A binder for the DUF1543 domain-containing protein from Xenorhabdus faces a mixed chemical problem. The site spreads aliphatic and aromatic side chains across a sheet, mingles them with acidic groups, and offers a strand edge for backbone hydrogen bonds. A partner must cover the greasy parts while satisfying the polar ones.

Target sequence: MQLYMFYLGGNAGKSNIEVHDVQFVAVNKIEEAYPVLRDVWFGDKDKLHLDGYMPVTWADGYDCLLLGQISGYHVHLTENPHGQPDKPEWQGYRPIGI

Starting design, a 64-residue minibinder: MVKVKVLDDDISEELKKLLKRIVKQLKEEKKENKGDEEDKKIIKEFIKIIKNMEKGGAKIYVVE

Predicted complex (target, then binder):
């Protein structure tokens, strides 16, 4: 189980205005996030595309831990000044609809 | 599908800290990135979205 940040894009309404959003989803495989990303997307669901994603493991001197309990998960930050930045996996305009 | 919201104040506080650190990290990487102007524009927009999540709150979804 790994926490990811998803960079999303798509259209909203008839104007064909490109819009973007960011969602945090913990999954074992990237594709397992797609149903949730579609469910919460505020635009036209058949126009949703994945621009990229990035694991969330370390940022600006802190390790990010996803801690699991019987009733759910939570995020815990621990100082680590020697950590390595995560790198985005850019996907272009990858359709993640049907 | 299992969905998990960050609902308690302790978890919400840690998520706010994470968002601040992600924004700072992305800004540093944008400064060092000499890539396409289109890529920089997209990253700038995502930074703005994450900063708004810091103010308004955010959720984590868990899919098991």
């Amino acid at each position: 189980m790994q926490l990811y940040m998803f960079y999303l894009g798509g259209n909203a309404g008839k104007s064909n205005i490109e819009v973007h959003d960011v969602q945090f989803v913990a999954v074992n495989k990237i594709e397992e996030a797609y149903p949730v990303l579609r469910d919460v997307w505020f635009g036209d669901k058949d126009k949703l595309h994945l621009d990229g994603y990035m694991p969330v493991t370390w940022a600006d001197g802190y390790d990010c831990l996803l801690l699991g309990q019987i009733s759910g998960y939570h995020v815990h930050l621990t100082e680590n000044p020697h950590g390595q930045p995560d790198k985005p996996e850019w996907q272009g305009y990858r359709p993640i609809g049907i | 599908m299992v969905k998990v919201k960050v609902l308690d104040d302790d978890i919400s506080e840690e998520l706010k800290k994470l968002l601040k650190r992600i924004v700072k990290q992305l800004k540093e990487e944008k400064k060092e990135n000499k890539g396409d102007e289109e890529d920089k524009k997209i990253i700038k927009e995502f930074i703005k979205i994450i900063k708004n999540m810091e103010k308004g709150g955010a959720k984590i979804y868990v899919v098991e």

Every complex here is a computer model, and every outcome is predicted rather than measured. Each candidate carries mutations in the binder and is compared with the working design, the best so far.

## Candidate 1

What follows from L18M in the first helix and Y61I in the second strand? Predicted binding is unchanged. Met18 covers the same target residues as leucine: Val56, Cys64 and Leu77. Ile61 gives up target Val40 but keeps the backbone hydrogen bonds to target Phe24 and Ala26, which may matter more than the ring.

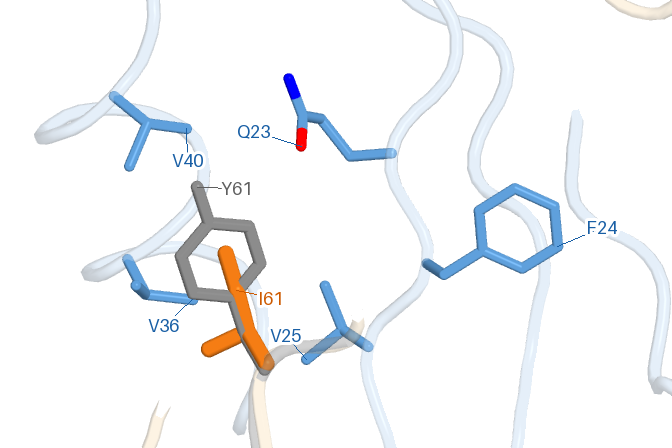
Y61I beside target Phe24, Val25, Val36 and Val40, with the old side chain gray, the new one orange and the target blue. Throughout, dashed lines are the polar contacts of just the one model drawn; some don't hold up in repeat predictions, and the text doesn't count them.

## Candidate 2

How do E29N and F46H, one in each helix, fare? They leave predicted binding much as it was. Residue 29 only grazes the target either way. His46 loses target His20 but still lies against Tyr7 and Val22, so a more polar ring seems tolerable.

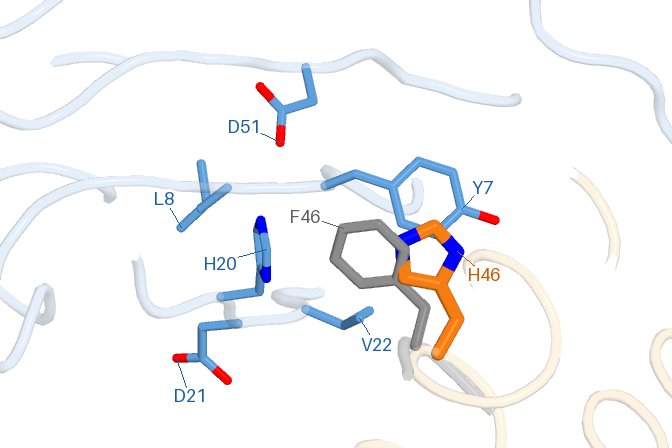
F46H with target Tyr7, His20 and Val22.

## Candidate 3

What about E14N in the first helix with F46I in the second? Predicted binding is improved, and both are carried forward. Asn14 trades a hydrogen bond to target His76 for one to the backbone of Val75. Ile46 keeps target Tyr7 and Val22, leaves His20, and reaches Met5 and Trp90. A branched aliphatic chain may fit this hydrophobic patch better than a flat ring, though either mutation could be responsible.

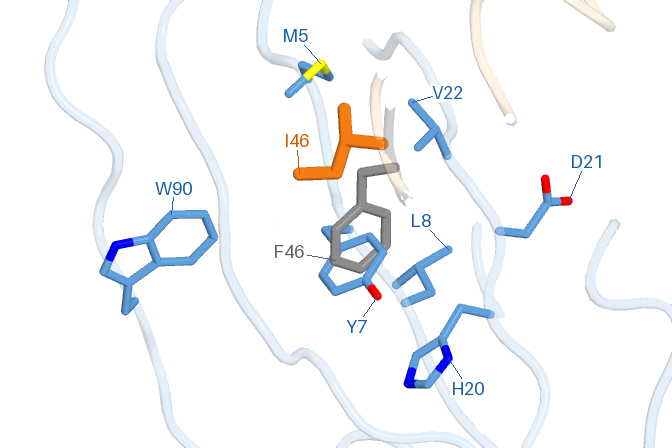
F46I among target Met5, Tyr7, Val22 and Trp90.

## Candidate 4

What happens when L19A, in the first helix, accompanies Y61I? Predicted binding is reduced. Leu19 rests against target Phe24, which alanine is too short to reach. Ile61 behaves as in candidate 1, making the lost leucine contact the likelier cause.

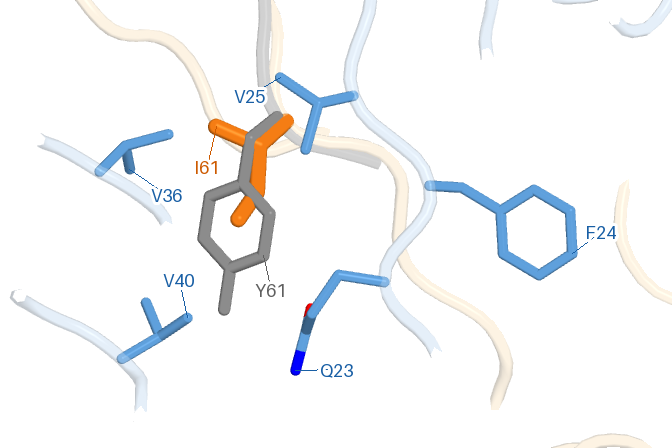
Y61I near target Val25, Val36 and Val40.

## Candidate 5

How does the binder take I46V together with the strand mutations K5I, V62W and V63Y? Predicted binding is sharply reduced. Val46 retains isoleucine's partners, but Ile5 leaves target Tyr73, Trp62 loses target Met1, and Tyr63 loses the backbone hydrogen bond to target Ala26. Two bulky rings may disturb the strand pairing, although no mutation is tested alone.

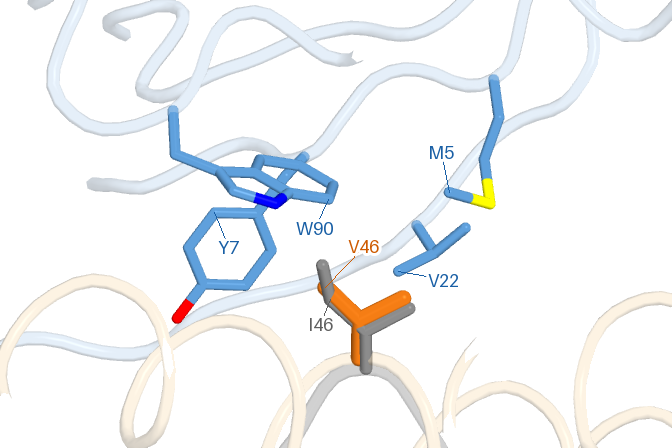
I46V with target Met5, Tyr7, Val22 and Trp90.

## Candidate 6

What comes of combining K5L, L7M, K27E and Y61I? Predicted binding holds level. Leu5 takes over lysine's contact with target Tyr73, Met7 lets go of that ring, and Ile61 again preserves the strand pairing. Residue 27 makes no lasting contact with either charge.

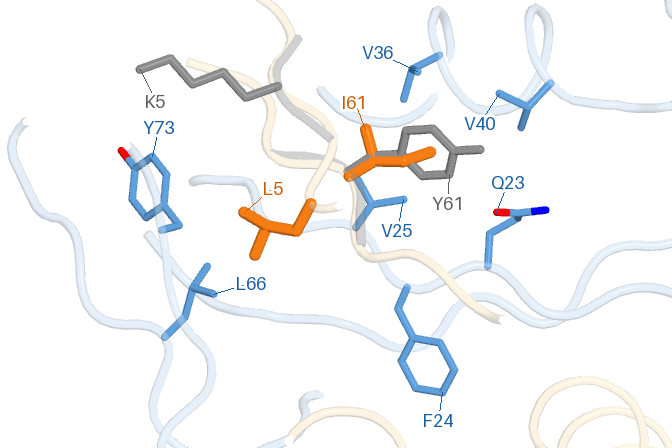
Y61I and K5L with target Val25, Val36 and Tyr73.

## Candidate 7

What do E29R in the first helix and V63D in the second strand do? They reduce predicted binding. Arg29 reaches target Pro88, but Asp63 loses valine's backbone bond to target Ala26 and its snug contact with Val27. A carboxylate probably sits poorly beside these nonpolar groups and the acidic target Glu32.

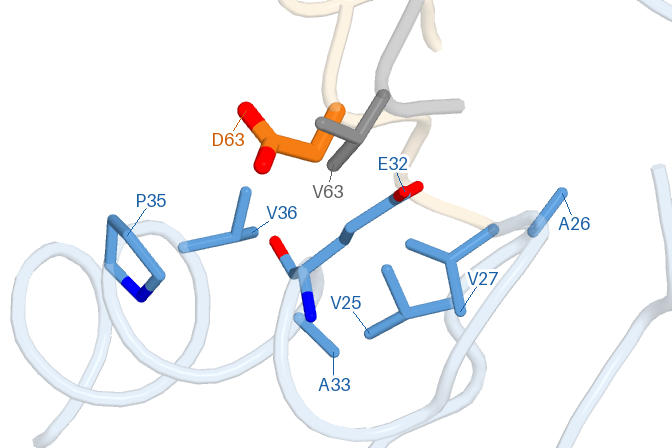
V63D near target Ala26, Val27, Glu32 and Val36.

## Candidate 8

And K5L with Y61I, on their own? Predicted binding is again unchanged. Leu5 stays against target Tyr73, suggesting that lysine contributes its hydrocarbon stem there more than its charge. Ile61 still touches target Val25 and Val36.

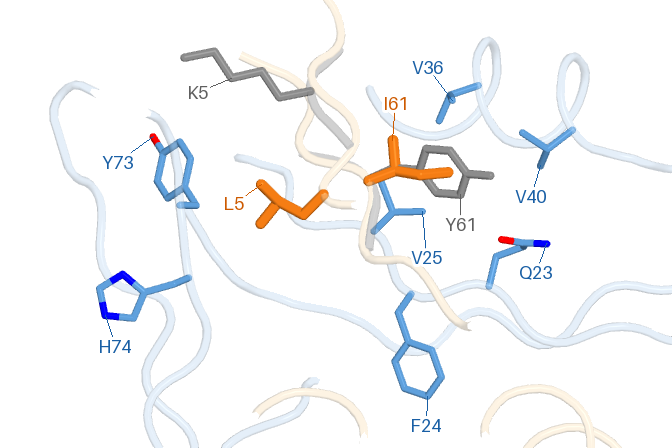
Y61I and K5L beside target Val25, Val36 and Tyr73.

## Candidate 9

What is the effect of K59N in a loop and Y61N just beyond it? The result is a large reduction in predicted binding. Residue 59 only brushes target Phe24 in either form. Asn61 has the same partners as the tolerated isoleucine, so contacts alone do not explain this. Burying a polar amide against the target's valines may be costly.

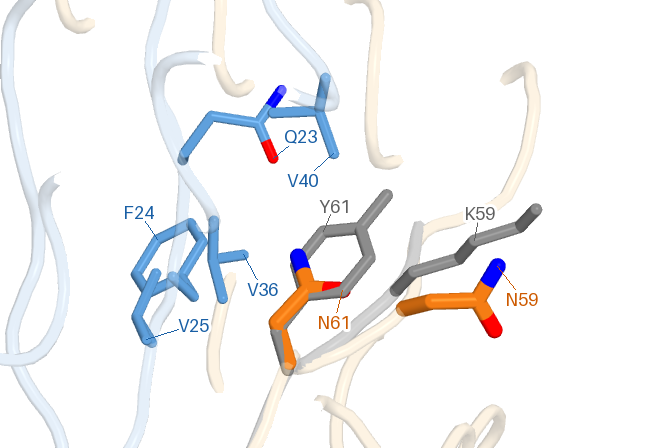
Y61N and K59N with target Phe24, Val25 and Val36.

## Candidate 10

How do K5I and E64V, one in each strand, perform? Predicted binding stays about the same. Both new side chains lean on target Tyr73, and the hydrogen bond from Glu64 to that tyrosine appears dispensable.

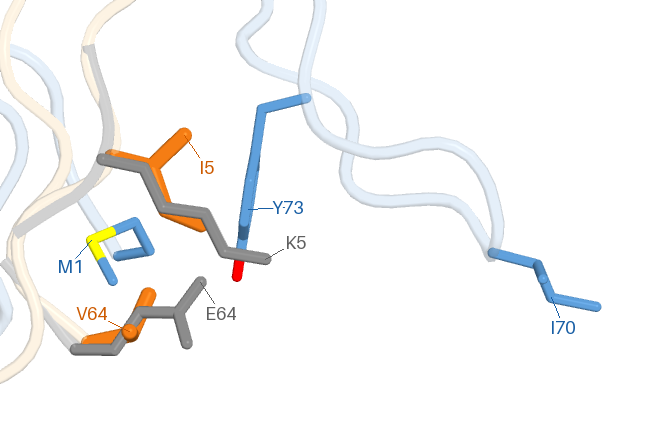
E64V and K5I near target Met1, Ile70 and Tyr73.

## Candidate 11

What results from L18A and R21D, a turn apart in the first helix? Predicted binding is greatly reduced. Ala18 abandons target Val56, Cys64, Val75 and Leu77. Asp21 loses arginine's contacts with target Ala59 and Tyr62 and its salt bridge to Asp60, which it would now tend to repel. Either loss could be substantial.

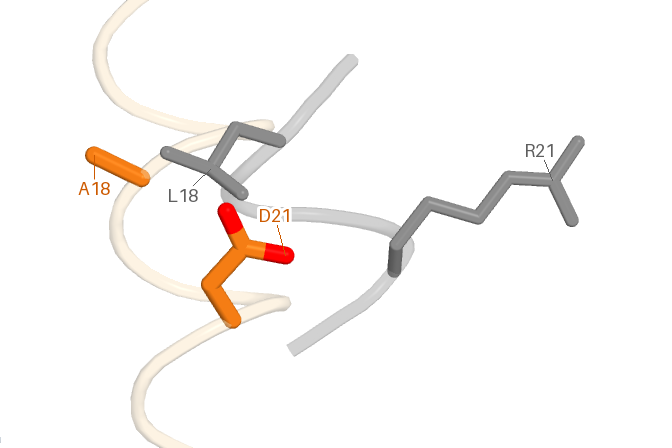
L18A and R21D, with the old binder overlaid on the new pose and no target residue near enough to draw.

## Candidate 12

Where do the helix mutations K20R, E29L, I42D and N52R lead? They improve predicted binding, and all four enter the working design. Arg52 forms a salt bridge with target Asp21, where asparagine had no stable contact, and Leu29 settles against target Pro88. Asp42 keeps isoleucine's neighbors, target Tyr7 and Trp90, while Arg20 stays clear of the interface. The new charge pair and nonpolar contact are plausible contributors, but neither is isolated.

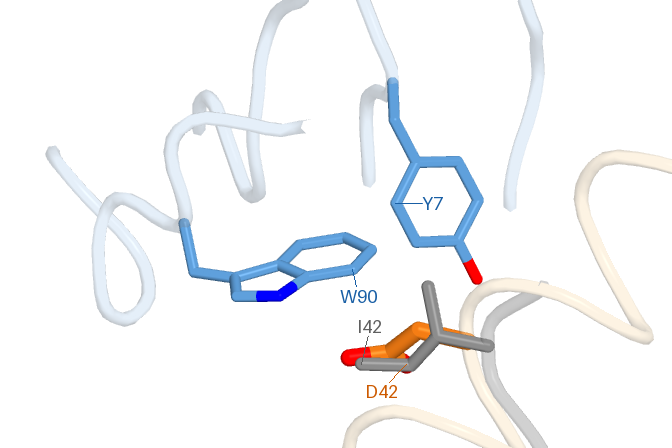
I42D beside target Tyr7 and Trp90.

## Candidate 13

What about I11D and D39L, one in each helix? Predicted binding is essentially unchanged. Residue 11 remains off the target, and Leu39 touches target Trp90 just as aspartate does. Extra hydrophobicity here brings no evident benefit.

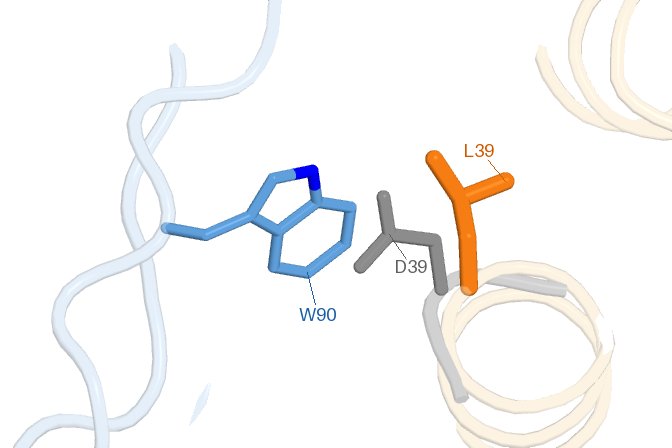
D39L next to target Trp90.

## Candidate 14

How does the set K17E, D42E, K48R and I50L compare? Predicted binding remains level. Glu42 adds a hydrogen bond to target Tyr7, and Leu50 reaches target Met5 as well as Phe24. Glu17 keeps target Leu77 but loses Tyr62, and residue 48 stays out of contact. These gains and losses may be minor or may cancel.

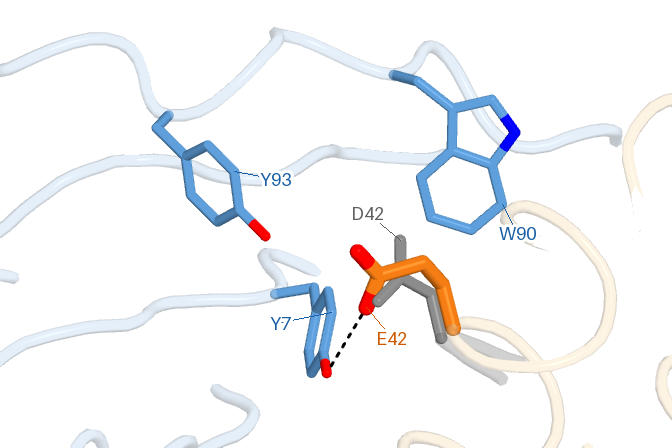
D42E with target Tyr7, Trp90 and Tyr93.

## Candidate 15

What do L15M and L18I do within the first helix? Predicted binding is reduced. Residue 15 has no persistent target contact in either form. Ile18 exchanges target Val56 for Val75, and binder Asn14 loses its packing against Val75. Since methionine is tolerated at 18, isoleucine's branch near the backbone may fit less well, though Met15 could also contribute.

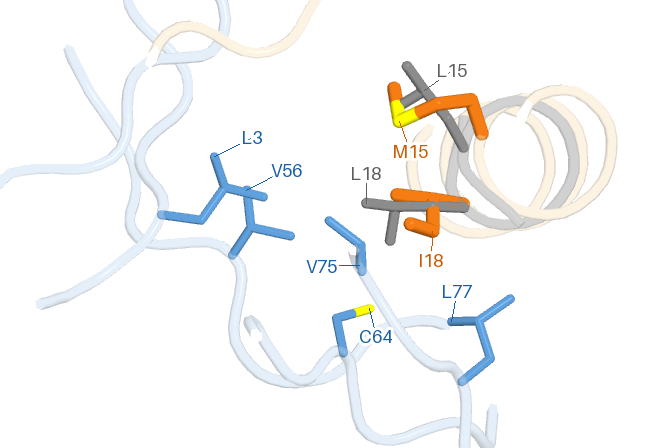
L18I and L15M near target Val56, Cys64, Val75 and Leu77.

## Candidate 16

What follows from K24S in the first helix and V63W in the second strand? Predicted binding is strongly reduced. Ser24 gains a hydrogen bond to target Asp60, while Trp63 keeps valine's contacts and adds target Glu32, Pro35 and Val36. Elsewhere, binder Lys5, Ile50 and Val62 each lose a contact. The large indole may shift the binder, and removing a positive charge beside target Asp60 may also hurt.

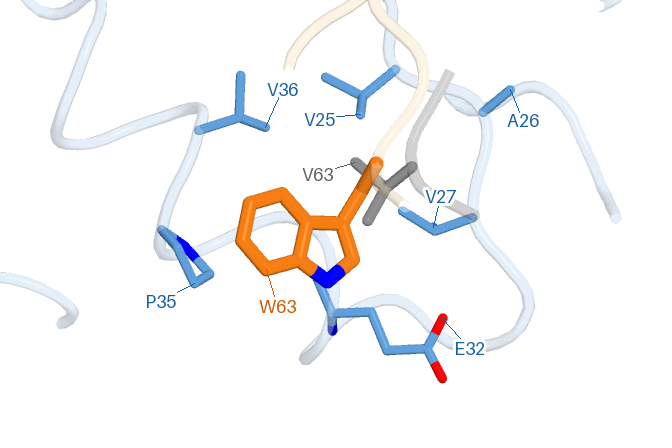
V63W among target Val27, Glu32, Pro35 and Val36.

## What the target asks of a binder

The best design is candidate 12, which carries E14N, K20R, E29L, I42D, F46I and N52R. Its predicted binding is much improved over the start, with a confidently modeled interface.

Final design: MVKVKVLDDDISENLKKLLRRIVKQLKELKKENKGDEEDKKDIKEIIKIIKRMEKGGAKIYVVE

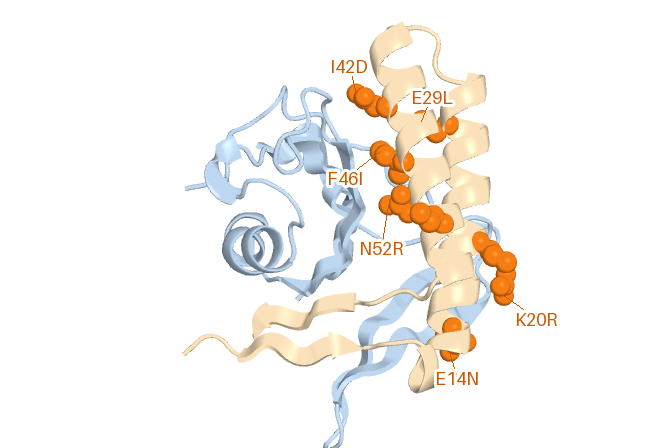
The final complex, with the target pale blue, the binder pale orange and side chains that differ from the start as orange spheres.

The predictions favor a binder strand paired with target Phe24 and Ala26, with tyrosine or isoleucine at binder position 61 and a compact valine at 63. In the first helix, they favor leucine or methionine at 18 against target Val56, Cys64 and Leu77, leucine at 19 against target Phe24, and arginine at 21 opposite target Asp60.

The improving combinations supply binder Asn14 for the target's Val75 backbone, Leu29 for its Pro88, Ile46 for its patch around Tyr7, and Arg52 for its Asp21. Binder positions 5, 39, 42 and 64 appear more permissive.

Judging from mutations made in combination, the predictions disfavor alanine at 18 or 19, isoleucine at 18, aspartate at 21, asparagine at 61, and an acid or large ring at 63. In these models, fit and matching chemistry seem to matter more than added contact.